Interviewer: One asparagine on our target, the CRISPR type III-B protein Cmr5 from Bacillaceae, takes hydrogen bonds from two different helices of a 65-residue minibinder.

The target sequence is: MKSLDAHYANIALQSIQELEKSDEAFKTSFGSLCHQFPSMVRLNGLRLTVAFYESKKENTAHARYLAGLKAALGVSISANDIPERGAEYRRMTEQALRASIWFKRYAEAILKCSPTSEPVREGDV

The starting binder is: FFPEGLIINDEVVEEAEGNKRQLEQLLAEMADDGDDDAADSAEYQAYREILEFNEYVLEQYYAAQ

Co-folded model of the target and the binder:
Amino acid sequence: MKSLDAHYANIALQSIQELEKSDEAFKTSFGSLCHQFPSMVRLNGLRLTVAFYESKKENTAHARYLAGLKAALGVSISANDIPERGAEYRRMTEQALRASIWFKRYAEAILKCSPTSEPVREGDV
Amino acid sequence: FFPEGLIINDEVVEEAEGNKRQLEQLLAEMADDGDDDAADSAEYQAYREILEFNEYVLEQYYAAQ
Repeated sequence: MKSLDAHYANIALQSIQELEKSDEAFKTSFGSLCHQFPSMVRLNGLRLTVAFYESKKENTAHARYLAGLKAALGVSISANDIPERGAEYRRMTEQALRASIWFKRYAEAILKCSPTSEPVREGDV
Repeated sequence: FFPEGLIINDEVVEEAEGNKRQLEQLLAEMADDGDDDAADSAEYQAYREILEFNEYVLEQYYAAQ
């Protein structure tokens, strides 16, 4: 039986490996979301952050991120399916944040994305 | 029509109002610090977009009142 982190890592890795064939703009957008999601949830809360991502319809990096996160958590994370405030909501938020760290790690390692990202700084001498 | 059928009840409104206050403060601080590129940053734009989403949620709630 794998640990919870091993499970999150496997799903995050699979999600990001499937993106390596995507165009560079999509990969850059997805990498940015991987870096932003933990901070966004801490500022904006899980429910409304998920709702915001859901407002960005199919074929977007936002939609793809939610699909990966849902796979990692093994449950629906649609905004209406998130529990009311309380211990269960906090637990789900902690699980989402914990899983999101693996997406961030693999985005850095595989997509070559970073928080300030700047893979290209032409004028940097 | 609201994104993905989000149910906007009093709890969601409280969250959105709190989020709006925090994001307005954060964005104002980012703009005031005199950072060279603060307003152009991807981070600023991401926070701006989700602030606008919270404002939209509130607008829908109050329009339905």

What surrounds that asparagine?

Designer: It is N44, met by binder residues N19 and N54. The binder's third helix covers the target's M40, L43, A51 and F52, its first helix offers glutamates to R47 and R85, and its opening loop runs past N80. Every structure and change in binding here comes from computation, with nothing measured.

Interviewer: The starting design is our running best, and each step mutates whichever design holds that place. How does the binder compare following G5H+Q22V+N54S?

Designer: It is predicted to bind far worse. No reliable pose emerges, so the new contacts are unknown. In the binder's loop, G5 hydrogen bonds through its backbone to the target's N80, while N54 bonds to N44 and Q22 grazes L43. A bulky histidine or a short serine might disrupt those bonds.

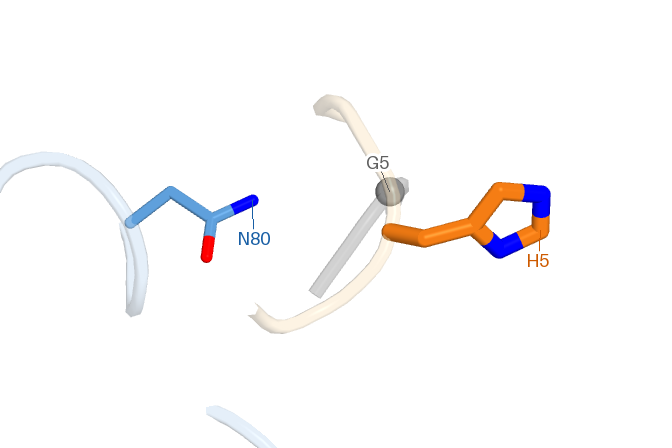
G5H beside target N80, with the old side chain gray, the new one orange and target residues blue. Throughout, dashed lines are the polar contacts of just the one model drawn; the text counts only contacts that most of the models share.

Interviewer: Would the G5L+E11D+N19T variant bind less well than the running best?

Designer: Yes, far less well in the prediction, again without a trustworthy pose. On helix 1, E11 forms a salt bridge with the target's R47 and bonds to the R85 backbone, and N19 bonds to N44. Aspartate and threonine may lack the reach, though the loop glycine changes too.

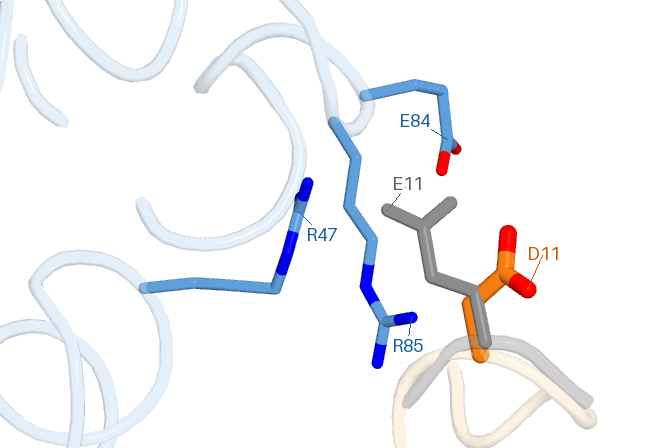
E11D with target R47, E84 and R85.

Interviewer: How's binding affected by E11I+E52R?

Designer: Positively, the model says, and this becomes the running best. I11 gives up the glutamate's polar bonds and packs against the target's E84. Binder E15 now lies against R47 as well as pairing with its charge, and L26 meets L43. R52, on helix 3, has no lasting contact. Removing an acid near E84 may help, but the mutations aren't tested separately.

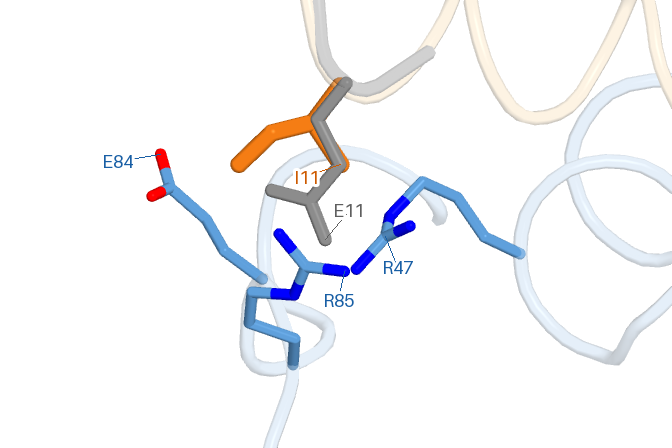
E11I with target R47, E84 and R85.

Interviewer: Characterise the effect of I7V+E15Q+A46I.

Designer: Strongly unfavourable: predicted binding suffers. V7 keeps the loop's contacts with the target's N80, and I46 only brushes Q36 and M40, as alanine does. The clear change is at binder position 15, where neutral glutamine loses the salt bridge and packing with R47. I suspect that loss matters most.

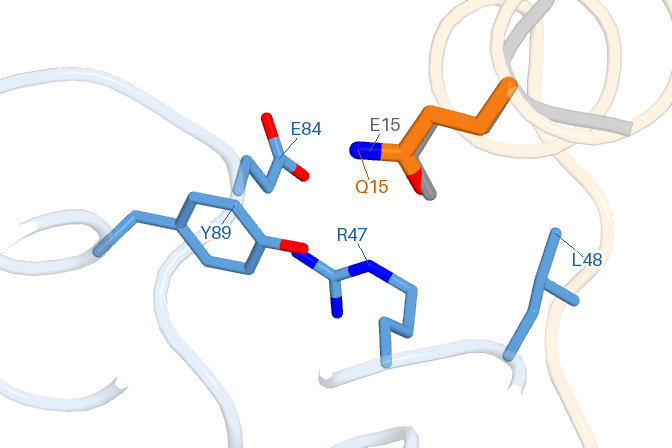
E15Q with target R47, L48, E84 and Y89.

Interviewer: Following I11H+L23V, how does the binder compare?

Designer: It is expected to bind worse. H11 adds hydrogen bonds to the target's R47, R85 and the E84 backbone. On the same helix, V23 packs against L43, while binder L26 loses that contact. The contacts don't readily explain the decline, though exposed hydrogen bonds often gain little because they compete with water.

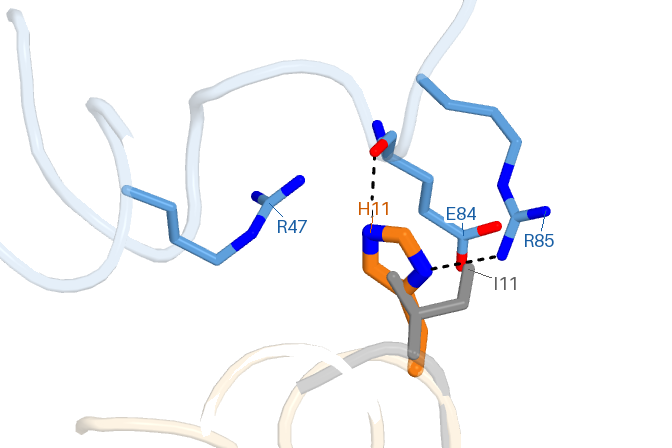
I11H with target R47, E84 and R85.

Interviewer: Would Y47H+F53D bind less well?

Designer: Yes, the prediction is far poorer, with no dependable pose. Both aromatics sit on the binder's third helix, Y47 against the target's M40 and L43, and F53 against A51 and F52. Polar replacements probably suit that greasy surface badly, especially a charged aspartate.

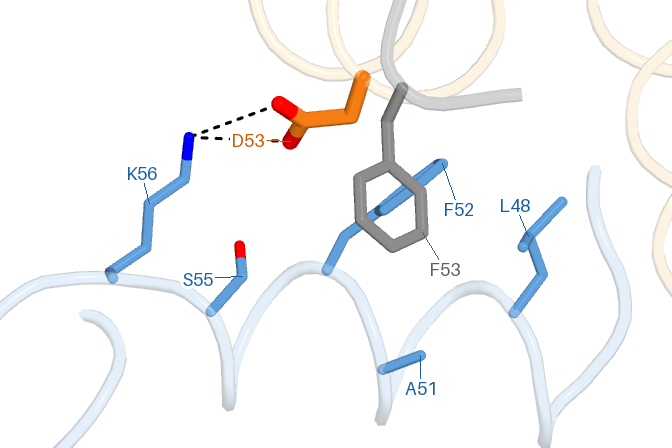
F53D with target L48, A51, F52, S55 and K56.

Interviewer: How's binding affected by E15D+N19S+A46V?

Designer: Very negatively, as modelled. Yet D15 forms salt bridges with the target's R47 and R85, S19 bonds to N44 and the L43 backbone, and V46 rests on Q36. Packing on R47 goes, as does binder Y47's contact with M40. Perhaps the shorter side chains keep their polar partners at a cost to the overall fit.

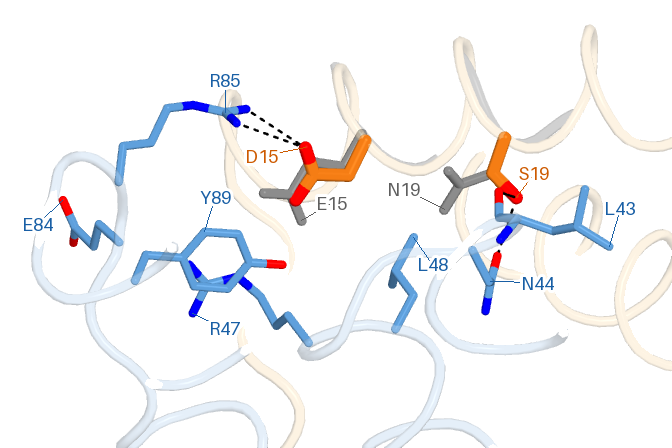
N19S and E15D with target L43, N44, R47, L48, E84, R85 and Y89.

Interviewer: Characterise the effect of F2M+F53W.

Designer: Unfavourable: computed binding declines. In the loop, M2 loses phenylalanine's faint touch on the target's S55. W53 still covers A51 and F52, reaches S55 and bonds to the L48 backbone. Those additions don't explain a decline, though the larger ring may fit awkwardly.

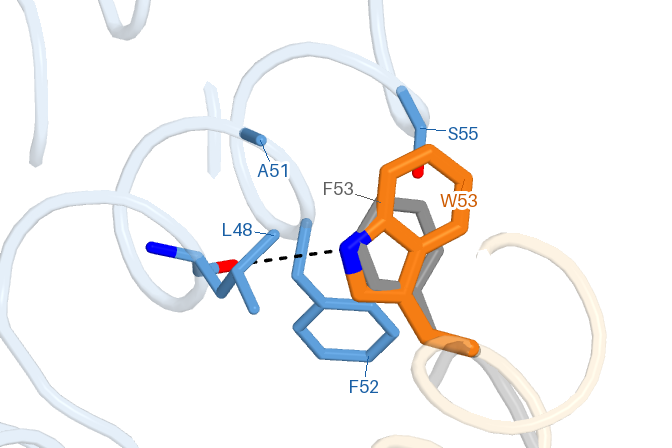
F53W with target L48, A51, F52 and S55.

Interviewer: Following G5T+Y47S+F53E, how does it compare with the running best?

Designer: Far worse in predicted binding, and the model can't place it with confidence. The binder loses both rings covering the target's hydrophobic surface, along with the glycine beside N80. Any of these could be costly.

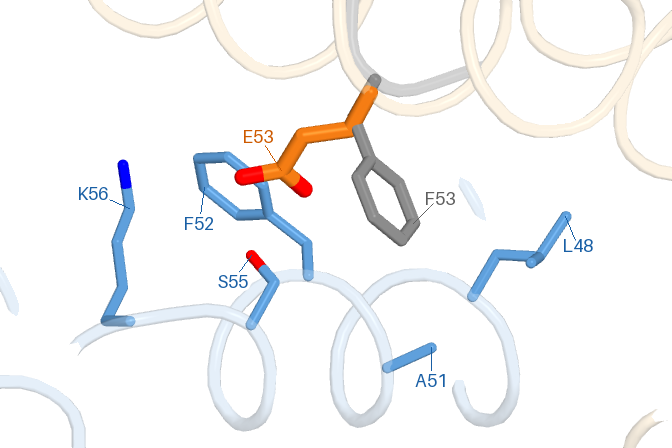
F53E, laid onto the earlier design's pose, with target L48, A51, F52, S55 and K56.

Interviewer: Would F2Q+F53G bind less well?

Designer: Yes, it is expected to be much weaker. Q2 skims the target's S55 just as phenylalanine does, but G53 leaves A51 and hardly reaches F52. Lost packing is the likely cause, and glycine also tends to loosen a helix.

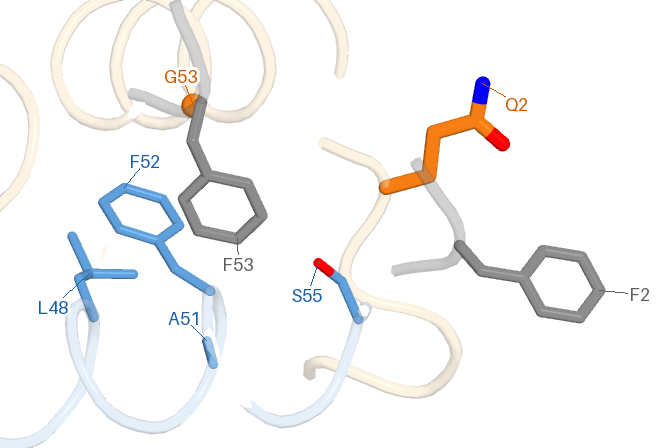
F53G and F2Q with target L48, A51, F52 and S55.

Interviewer: How's binding affected by L6I+F53M?

Designer: Negatively, by a large predicted margin. In the binder's loop, I6 rests on the target's A79, whereas leucine rests on A51. M53 keeps A51 and F52 and adds L48. A flexible chain may be a poor substitute for a flat ring, but the loop change could also be responsible.

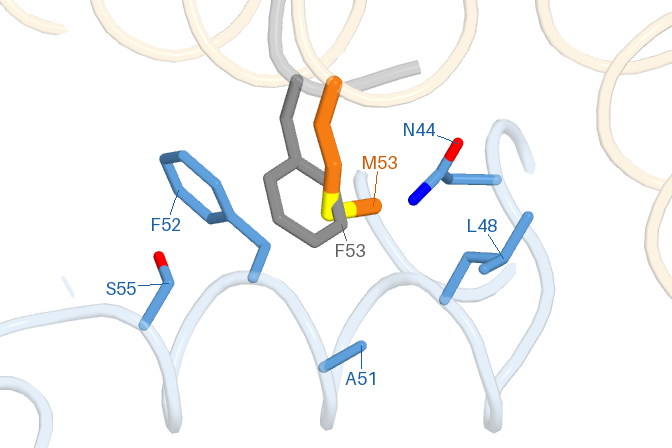
F53M with target N44, L48, A51, F52 and S55.

Interviewer: Characterise the effect of F1S+Q22R+Q45K.

Designer: Favourable: predicted binding improves, and all three carry forward into the new running best. On helix 1, Q22 packs against the target's L43, whereas R22 hydrogen bonds to its backbone. Arginine's long donor side chain suits a backbone carbonyl. S1 drops a faint contact with S55, and K45, on helix 3, just reaches E122. The new bond is a plausible contributor, but isn't isolated.

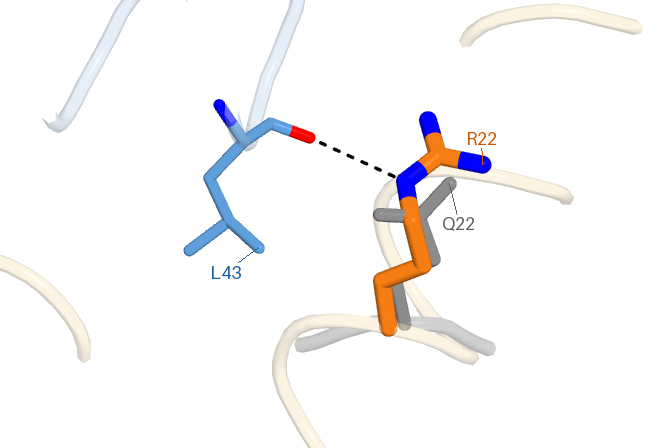
Q22R with target L43.

Interviewer: Following E49A+I50L, how does the binder compare?

Designer: It is predicted to bind comparably, so the running best stays. On helix 3, A49 still touches the target's F52, and L50 covers M40, N44 and F52 like isoleucine, although binder Y47 slips off M40. The charge at 49 seems dispensable in this pairing.

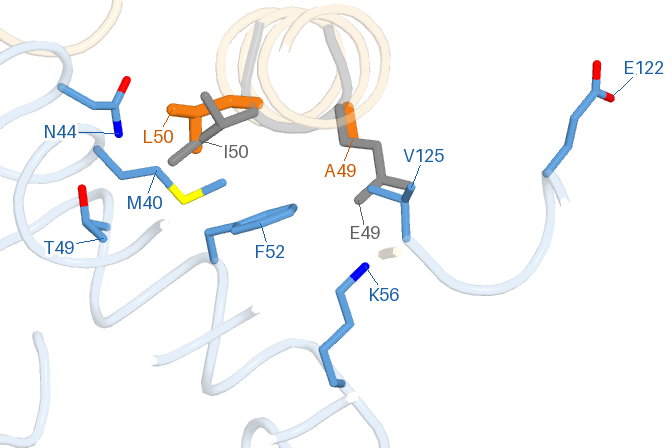
I50L and E49A with target M40, N44, T49, F52, K56, E122 and V125.

Interviewer: Would V12F+E15N+A42Q bind less well?

Designer: Yes, far less well by prediction. On helix 1, F12 adds the target's R47 to valine's contact with L48. Binder Q42 gains a hydrogen bond to S32, and N9 one to E84. But N15 loses R47 and merely grazes L48, which again suggests that the glutamate is hard to replace.

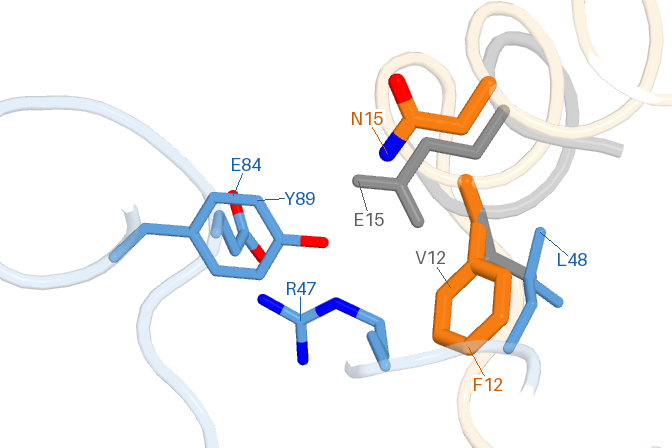
V12F and E15N with target R47, L48, E84 and Y89.

Interviewer: How's binding affected by F2P+I50L?

Designer: It isn't, really, in the model, and neither mutation is kept. L50 again preserves isoleucine's contacts. P2 brushes the target's S55, binder S1 gains a backbone bond there, and R22 packs on L43 as L26 leaves it. Position 50 appears to accept either hydrophobic isomer.

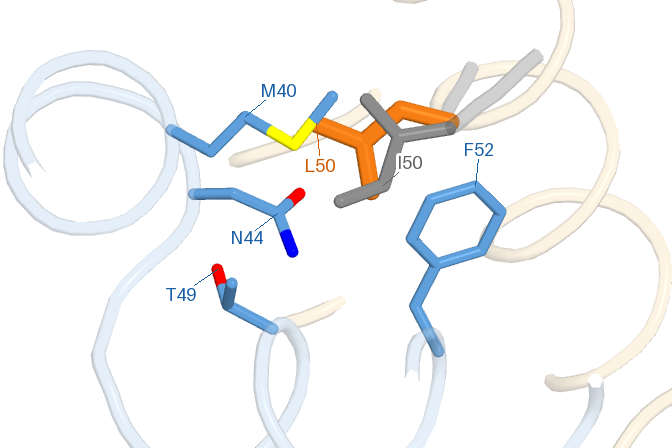
I50L with target M40, N44, T49 and F52.

Interviewer: Characterise the effect of N19T+F53I+N54T.

Designer: Very unfavourable: predicted binding falls sharply and no credible pose remains. Both binder asparagines that bond to the target's N44 go, along with the ring against F52. Threonine is shorter and branches near the backbone, so it may be unable to reproduce those bonds.

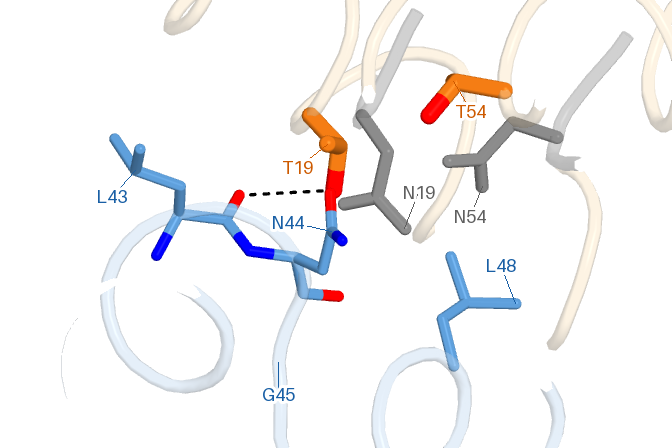
N19T and N54T with target L43, N44, G45 and L48.

Interviewer: Following A16G+Y47F+F53I, how does it compare?

Designer: It is modelled as binding far worse. F47 keeps the target's M40 and L43, and G16 stays barely in reach of L48. I53 holds F52 but loses A51, and new loop contacts, S1 to S55 and P3 to A51, don't rescue the design. I suspect the missing ring, though glycine could also weaken helix 1.

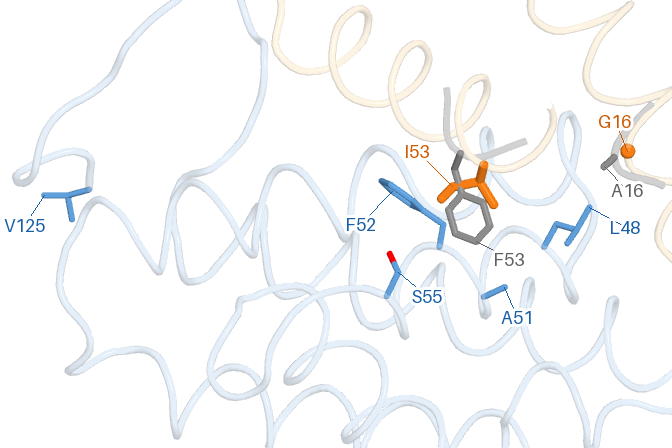
F53I and A16G with target L48, A51, F52, S55 and V125.

Interviewer: Would L6F+A42P bind less well?

Designer: No, about as well in the prediction, and the running best stands. F6 extends from the target's A51 to L48 and A79, while P42 only grazes Q36. Binder P3 gains A51 and I50 gains T49, but I7 stops packing on N80. There seems to be room for a ring, with no net benefit here.

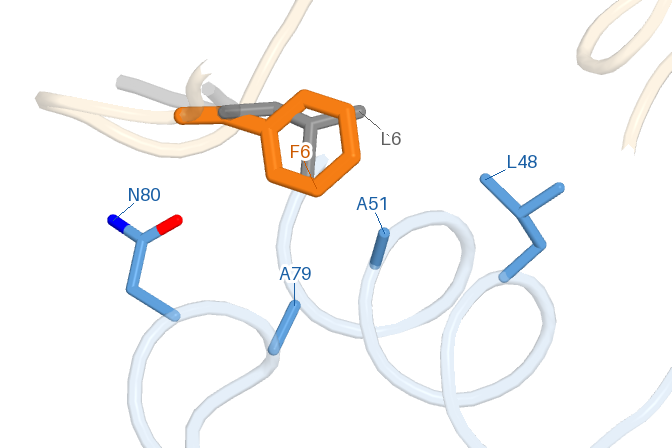
L6F with target L48, A51, A79 and N80.

Interviewer: How's binding affected by E15D+A42L+I50V?

Designer: Negatively: the prediction is far worse and offers no convincing pose. The binder's side chains shorten against the target's R47 and against M40, N44 and F52, while a peripheral alanine grows. Lost reach is a reasonable guess, but the blame can't be assigned.

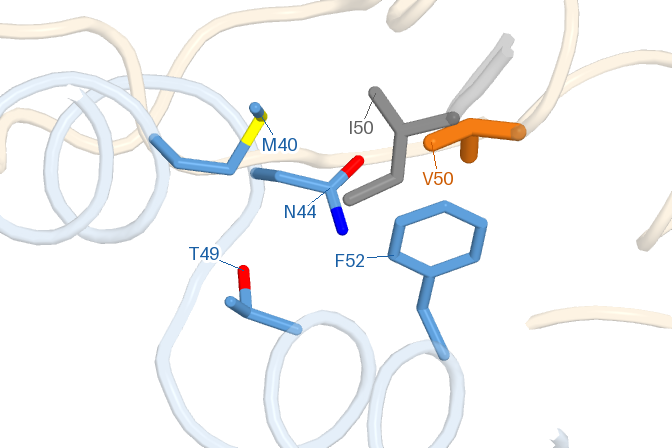
I50V, laid onto the earlier design's pose, with target M40, N44, T49 and F52.

Interviewer: Which design is best overall?

Designer: The one carrying F1S+E11I+Q22R+Q45K+E52R. It is predicted to bind far better than the start, with a confidently modelled interface.

Its sequence is: SFPEGLIINDIVVEEAEGNKRRLEQLLAEMADDGDDDAADSAEYKAYREILRFNEYVLEQYYAAQ

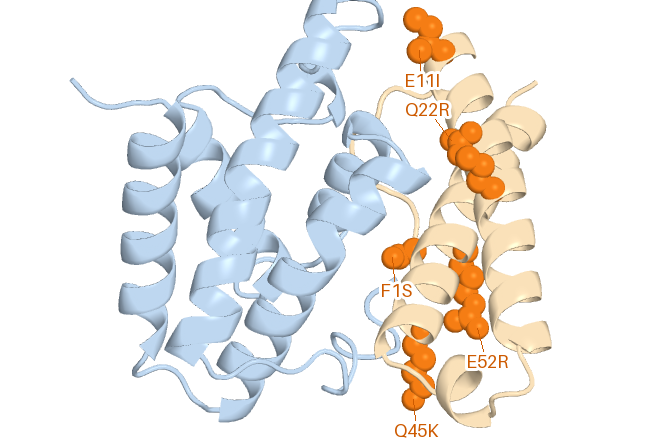
The final complex, with the target pale blue, the binder pale orange and side chains that differ from the start as orange spheres.

Interviewer: What does this target want from a binder?

Designer: The predictions favor hydrophobic cover from helix 3: phenylalanine at binder position 53 against the target's A51 and F52, tyrosine at 47 against M40 and L43, and isoleucine or leucine at 50. They favor asparagines at 19 and 54 around N44, and glutamate at 15 against R47. The best design also has I11 against E84 and R85, E14 paired with R85, and R22 bonding to the L43 backbone. Its loop keeps G5 and I7 bonded to N80, with a hydrophobic residue at 6 on A51.

Avoid shortening or neutralising the binder's E15, replacing F53 or G5, making position 47 more polar, or trimming the asparagines. Those warnings are inferences from combined mutations. And extra contacts alone don't improve predicted binding, as several variants gain hydrogen bonds and still fare worse.